Q: The target is a bacterial barstar family protein with this sequence: MFALRVKIDLDQIKDWEAFHEVFFEVMGFPGFYGRNMNAWIDCMSYIDDPEAKMSKVVVKPGDILELELEGAEKFCEQSSEILKELVLCSGFVNERFISAGSETRISLIPT
The starting binder is this nanobody: EVQLVESGGGVVQPGGSLRLSCAASGSTISDSILAWYRQAPGKQRELVALIFSEGLPVSADSVKGRFTISRVNAKDTVYLQMNSLRPEDTALYYCYMDGSYGSNGGQYWGQGTLVTVSS

Predicted complex (target, then binder):
Amino acid sequence: MFALRVKIDLDQIKDWEAFHEVFFEVMGFPGFYGRNMNAWIDCMSYIDDPEAKMSKVVVKPGDILELELEGAEKFCEQSSEILKELVLCSGFVNERFISAGSETRISLIPT
Amino acid sequence: EVQLVESGGGVVQPGGSLRLSCAASGSTISDSILAWYRQAPGKQRELVALIFSEGLPVSADSVKGRFTISRVNAKDTVYLQMNSLRPEDTALYYCYMDGSYGSNGGQYWGQGTLVTVSS
């Protein structure tokens, strides 16, 4: 089991538009990315399946994608609703992996 | 079997305070994300506060500055300190544990504890 760590610079995320732009760029979501949380969940649900072409950042099945949330304390004070949605949607993706019998997981690392 | 048991609910006057507790059994909470939700009659369940495994708390805008979530991993317990209570805070409060971030997986709900804020 390996972990791939990806940095998410929360200082760049001032609103929902910026949230989706940052994740689109960092994860390499496809050009048709819908820029909403349902689309985010769909893209993230395939991080262990490169043939789905829903993310350029991929892990092997059963590995962990660690999202390093840089600036989380300040972000919590300024954009708590976005942070709460990120947590909830990541948990939903993890539940999809669990339901499929996969050990692939997203991990959130506040720094 | 993982179980979450809430306590600390009750009847309180506006402006009062309550402290809710949620004890986990059958699992440790150390690598989980924990939260409190609430549901008023006829409304959907809404997030009140959450806390990361590293201890960073987050609160909903509606309770910001009034409610504080905290965790004590050694006791496998999460708390909700509720201050300056208002009638609109009246609801059934549920503890939630997201173990999907940990090695054991699973998402768990408590049975709820009732908070009534009435004049």
Where do they meet?

A: Numbering each chain sequentially, the nanobody covers a helical target surface including Cys76, Lys84, Val87 and Gly91, plus the strand carrying Leu108 and Pro110. All structures and binding effects here are computed, not measured, and may be mistaken. Each step makes replacements in the template, the best binder so far.

Q: In the binder's CDR3 loop, Ser100 hydrogen-bonds through its backbone to target Asn94. Does tyrosine in place of Ser100 weaken binding?

A: Yes, predicted binding falls sharply, and no reliable pose emerges. The ring may be too bulky here.

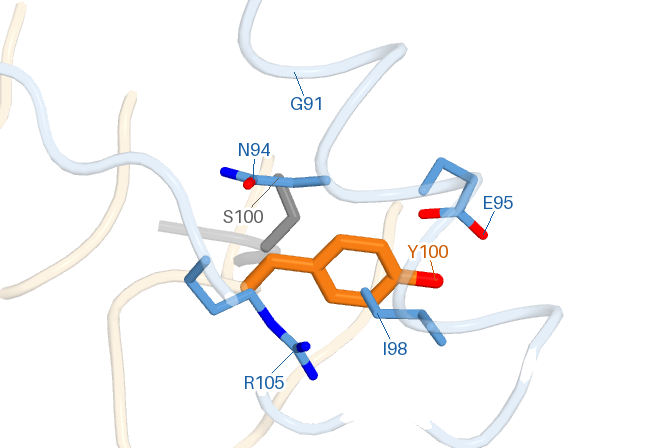
Tyrosine in place of Ser100, overlaid on the template's pose near target Asn94 and Glu95, with the old side chain gray, the new orange and the target blue. Dashes in these pictures mark polar contacts in a single prediction; only those that persist from model to model count as bonds in the text.

Q: Leu50 in CDR2 rests against target Val87. With tryptophan in place of Leu50, does the binder hold on differently?

A: Yes, its predicted hold is much weaker, and its position becomes uncertain. Tryptophan probably crowds the helix.

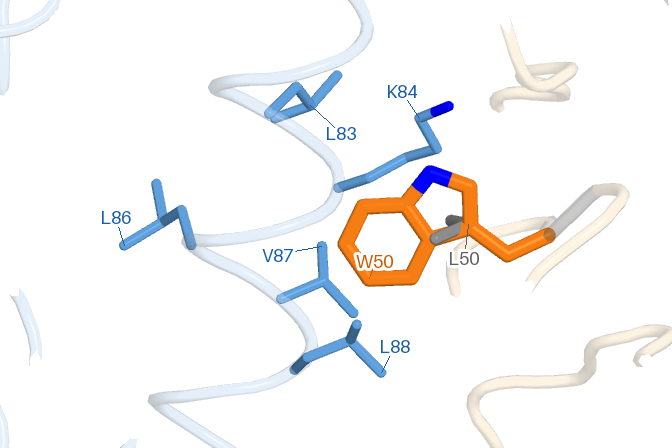
Tryptophan in place of Leu50, overlaid on the template's pose near target Leu83 and Val87.

Q: In CDR2, Glu54 touches target Pro110 and Pro57 has no steady contact; in CDR3, Asp98 grazes target Gly91. How does glutamine in place of Glu54, with alanine in place of Pro57 and asparagine in place of Asp98, rank against the template?

A: The variant is predicted to be stronger and becomes the template. The pose shifts: Asn98 packs against target Val87 and hydrogen-bonds to its backbone, Gln54 stays on Pro110, and Ala57 remains clear. An amide can donate a hydrogen bond where a carboxylate cannot, which may help, but no single replacement can take the credit.

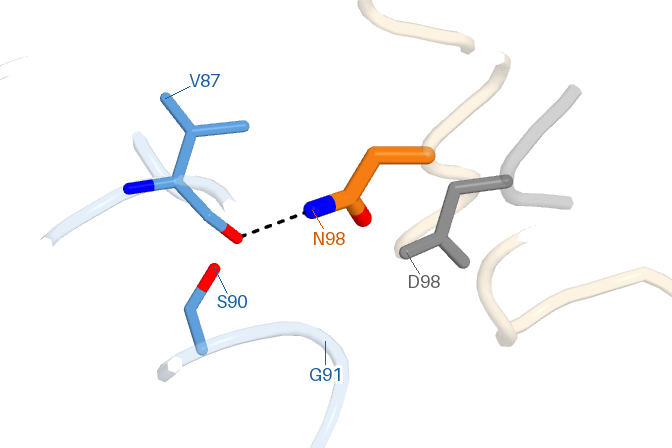
Asparagine in place of Asp98, with target Val87, Ser90 and Gly91.

Q: Phe52 in CDR2 lies against target Leu83 and Pro110. Which way does tyrosine in place of Phe52 shift affinity?

A: Steeply downward in the prediction, with no dependable pose. The added hydroxyl may lack room or a partner in this hydrophobic patch.

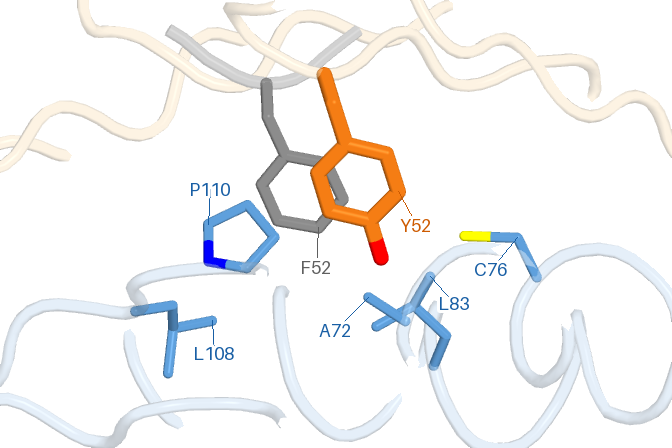
Tyrosine in place of Phe52, with target Leu83, Leu108 and Pro110.

Q: Ile33 in CDR1 touches target Val87 and Leu108. True or false: leucine in place of Ile33 costs some binding.

A: True, predicted binding drops. Leucine keeps Val87 but loses Leu108, suggesting that the position of the branch matters.

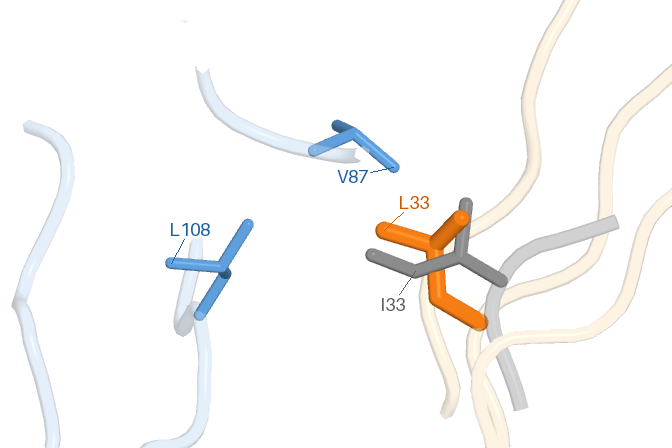
Leucine in place of Ile33, with target Val87 and Leu108.

Q: Ile33 and Phe52 sit as before, while Tyr101 in CDR3 touches target Ile64 and hydrogen-bonds to Glu66 and Ser107. Do phenylalanine in place of Ile33, methionine in place of Phe52 and arginine in place of Tyr101 weaken binding?

A: Yes, greatly, according to the prediction. No trustworthy pose remains, and the blame cannot be apportioned.

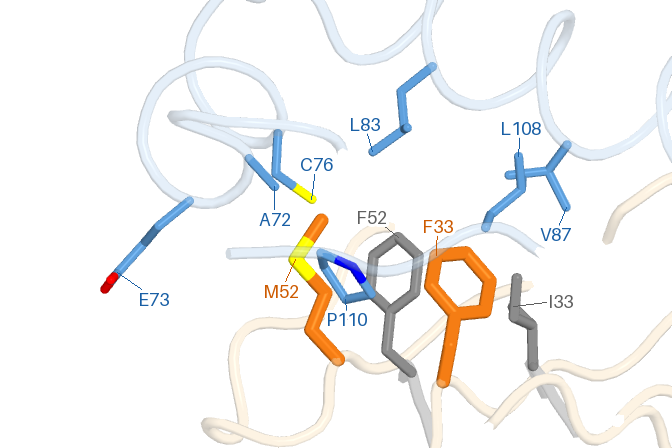
Phenylalanine in place of Ile33 and methionine in place of Phe52, with target Val87, Leu108 and Pro110.

Q: Ser103 in CDR3 has no steady target contact. Does arginine in place of Ser103 change the binder's hold?

A: Yes, it is predicted to hold better, and this becomes the template. Arginine makes no steady contact either, so the contacts leave the gain unexplained.

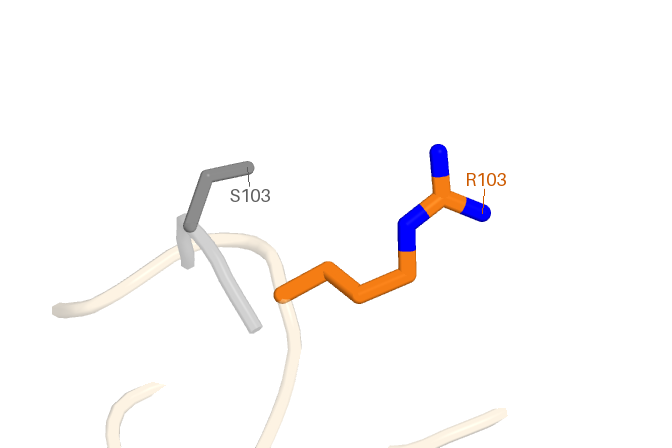
Arginine in place of Ser103, with no target residue close enough to draw.

Q: Gln107 in CDR3 touches target Gly91, Phe92 and Glu95, and its backbone hydrogen-bonds to Glu95. Which binds more strongly, the template or asparagine in place of Gln107?

A: The variant, by a wide predicted margin, so it is carried forward. Asn107 keeps Gly91 and the Glu95 bond, and adds a hydrogen bond to the backbone of target Leu88. The shorter side chain seems to position its amide well for that bond.

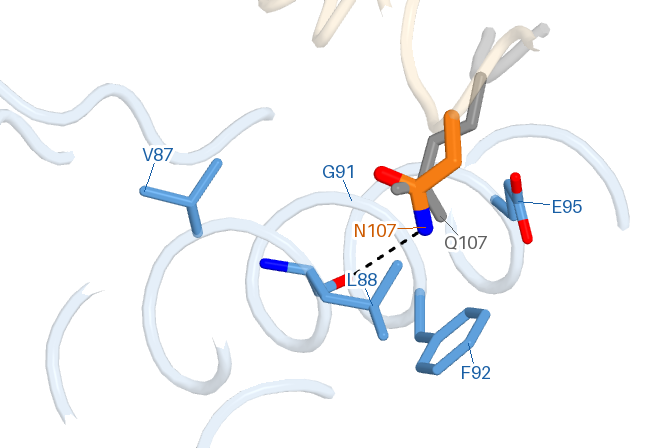
Asparagine in place of Gln107, with target Leu88, Gly91 and Glu95.

Q: Ile33 still touches target Val87 and Leu108. In this template, which way does leucine in place of Ile33 move affinity?

A: Downward, as modelled. Leu108 is lost again, and binder Leu50 also leaves target Val87. Isoleucine's shape apparently bridges helix and strand better.

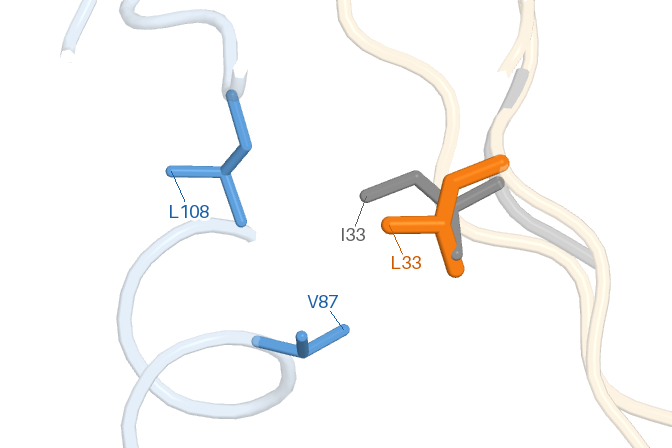
Leucine in place of Ile33, beside target Val87 and Leu108.

Q: Phe52 touches target Pro110. In CDR3, Gly102 hydrogen-bonds through its backbone to target Arg105, and Arg103 grazes Ile98 and Arg105. True or false: isoleucine in place of Phe52, glutamate in place of Gly102 and serine in place of Arg103 cost binding.

A: True, the predicted loss is large. The pose shifts and Ile52 touches target Ala72 and Pro110, but neither Glu102 nor Ser103 makes steady contact. Losing the backbone bond and undoing the earlier arginine gain may both contribute.

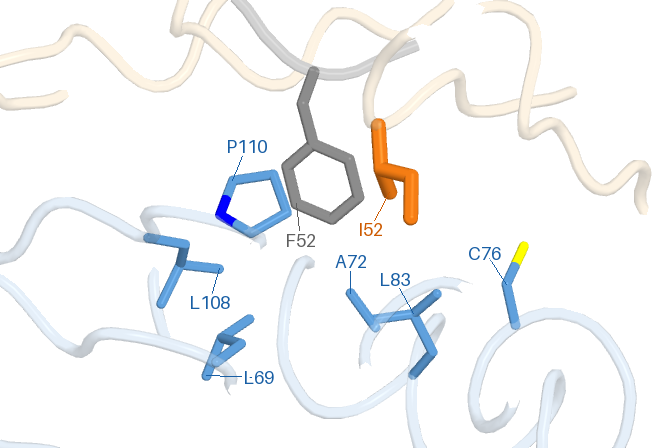
Isoleucine in place of Phe52, with target Ala72 and Pro110.

Q: Phe52 rests on target Pro110, Val58 in CDR2 touches Cys76, and Gly106 in CDR3 brushes Gly91, Asn94 and Glu95. Do tryptophan in place of Phe52, asparagine in place of Val58 and alanine in place of Gly106 weaken binding?

A: Yes, heavily, in the prediction. Trp52 spreads over target Leu69, Cys76, Leu83, Leu108 and Pro110, Asn58 hydrogen-bonds to the Cys76 backbone, and Ala106 touches Glu95. Although binder Leu50 loses target Val87, the contacts do not readily explain the drop.

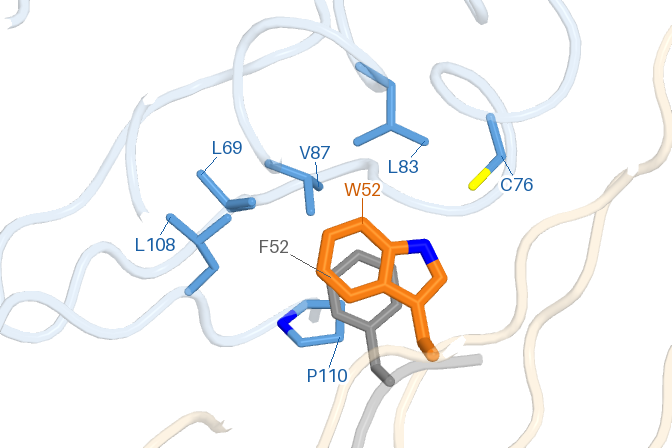
Tryptophan in place of Phe52, with target Leu69, Leu83, Leu108 and Pro110.

Q: Asn107 touches target Gly91 and hydrogen-bonds to Glu95 and the Leu88 backbone. With serine in place of Asn107, is the hold any different?

A: Yes, it is expected to be far weaker. Serine keeps Gly91 and Glu95 but loses the Leu88 bond, probably because it is too short.

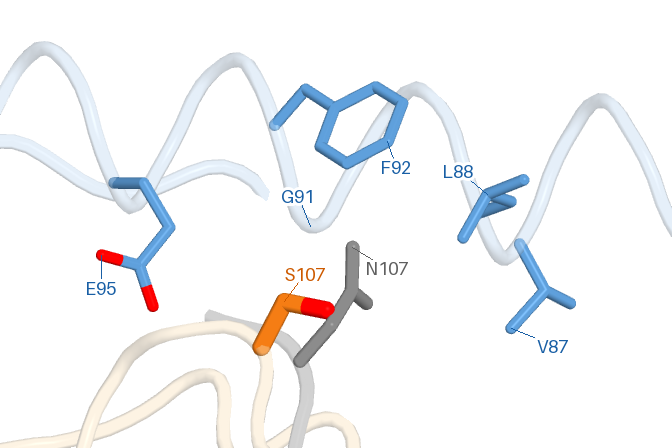
Serine in place of Asn107, with target Leu88, Gly91 and Glu95.

Q: Starting from those same contacts, how does histidine in place of Asn107 rank against the template?

A: The template is predicted to bind much more strongly. Histidine touches target Gly91, Phe92 and Glu95, as glutamine did, and likewise misses the Leu88 bond. That bond seems to matter more than extra packing.

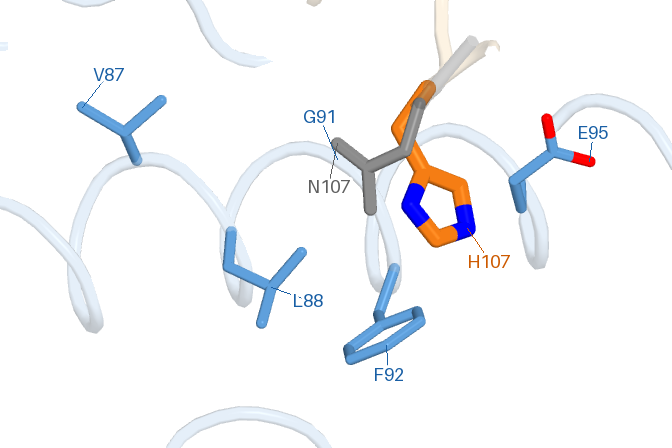
Histidine in place of Asn107, with target Leu88, Phe92 and Glu95.

Q: Gly106 only skims target Gly91, Asn94 and Glu95. Where does proline in place of Gly106 send affinity?

A: Far downward, by prediction. Proline packs against target Glu95 and Ile98, but contacts rearrange along the loop: binder Ser100, Tyr101 and Gly102 lose their holds on target Ser107, Ile64 and Arg105, respectively. The loop may need glycine's backbone freedom.

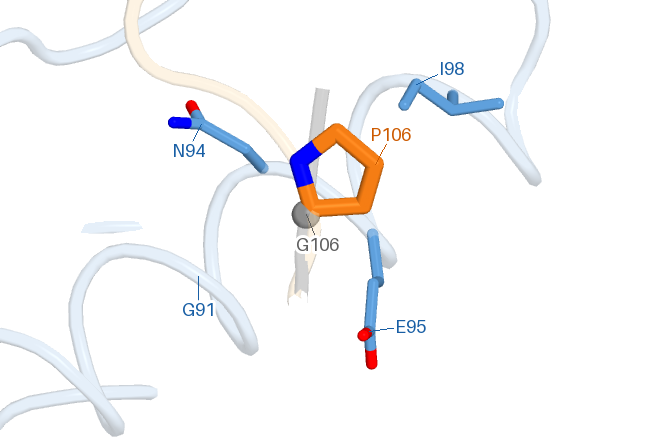
Proline in place of Gly106, with target Glu95 and Ile98.

Q: Ile33 touches target Val87 and Leu108, Leu56 in CDR2 covers Ala72, Glu73 and Pro110, and Ser100 touches Ser107. True or false: valine in place of Ile33, glutamine in place of Leu56 and glutamate in place of Ser100 cost binding.

A: True, predicted binding declines. Glu100 hydrogen-bonds to target Ser107 and the Leu108 backbone, but Val33 only grazes Val87 and Gln56 keeps just Pro110. The lost packing may outweigh the new bonds.

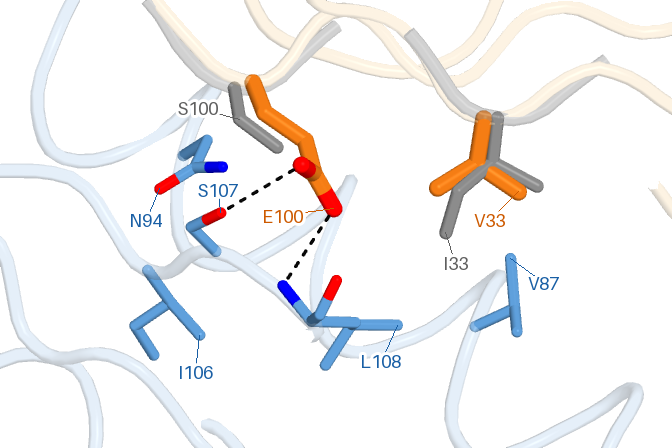
Glutamate in place of Ser100 and valine in place of Ile33, with target Val87, Ser107 and Leu108.

Q: Val58 touches target Cys76, Gly106 lies near Glu95, and Asn107 bonds to Leu88 and Glu95. Do asparagine in place of Val58, leucine in place of Gly106 and arginine in place of Asn107 weaken binding?

A: Yes, predicted binding falls steeply, with no credible pose. Bulk in CDR3 may crowd the helix, though no replacement is isolated here.

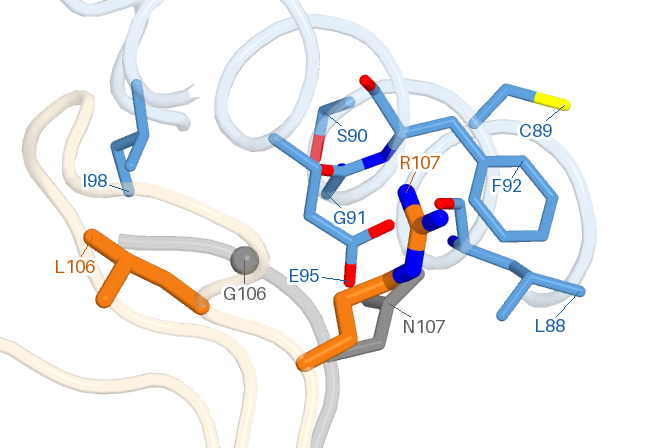
Leucine in place of Gly106 and arginine in place of Asn107, overlaid on the template's pose near target Leu88, Gly91 and Glu95.

Q: Which design is best overall?

A: The one carrying Gln54, Ala57, Asn98, Arg103 and Asn107. It has a confidently modelled interface and is predicted to bind far better than the starting nanobody.
Its sequence is: EVQLVESGGGVVQPGGSLRLSCAASGSTISDSILAWYRQAPGKQRELVALIFSQGLAVSADSVKGRFTISRVNAKDTVYLQMNSLRPEDTALYYCYMNGSYGRNGGNYWGQGTLVTVSS

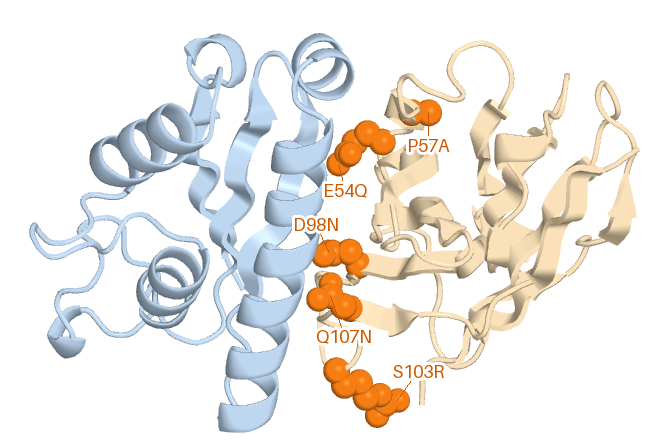
The final complex, with the target pale blue, the binder pale orange and side chains that differ from the start as orange spheres.

Q: What does this target want from a binder?

A: The predictions favor short, neutral amides reaching the target's helix backbone: binder Asn107 to Leu88 and, though never changed alone, Asn98 to Val87. They also favor well-fitted hydrophobic side chains, with binder Ile33 spanning target Val87 and Leu108, Leu50 on Val87, and Phe52 and Leu56 on Pro110. In CDR3 they favor glycine at 106 and, for unclear reasons, arginine at 103.

They argue against tryptophan at binder position 50, tyrosine at 52 or 100, leucine at 33, proline at 106, and side chains at 107 that miss the Leu88 bond. Added contacts alone do not ensure stronger predicted binding.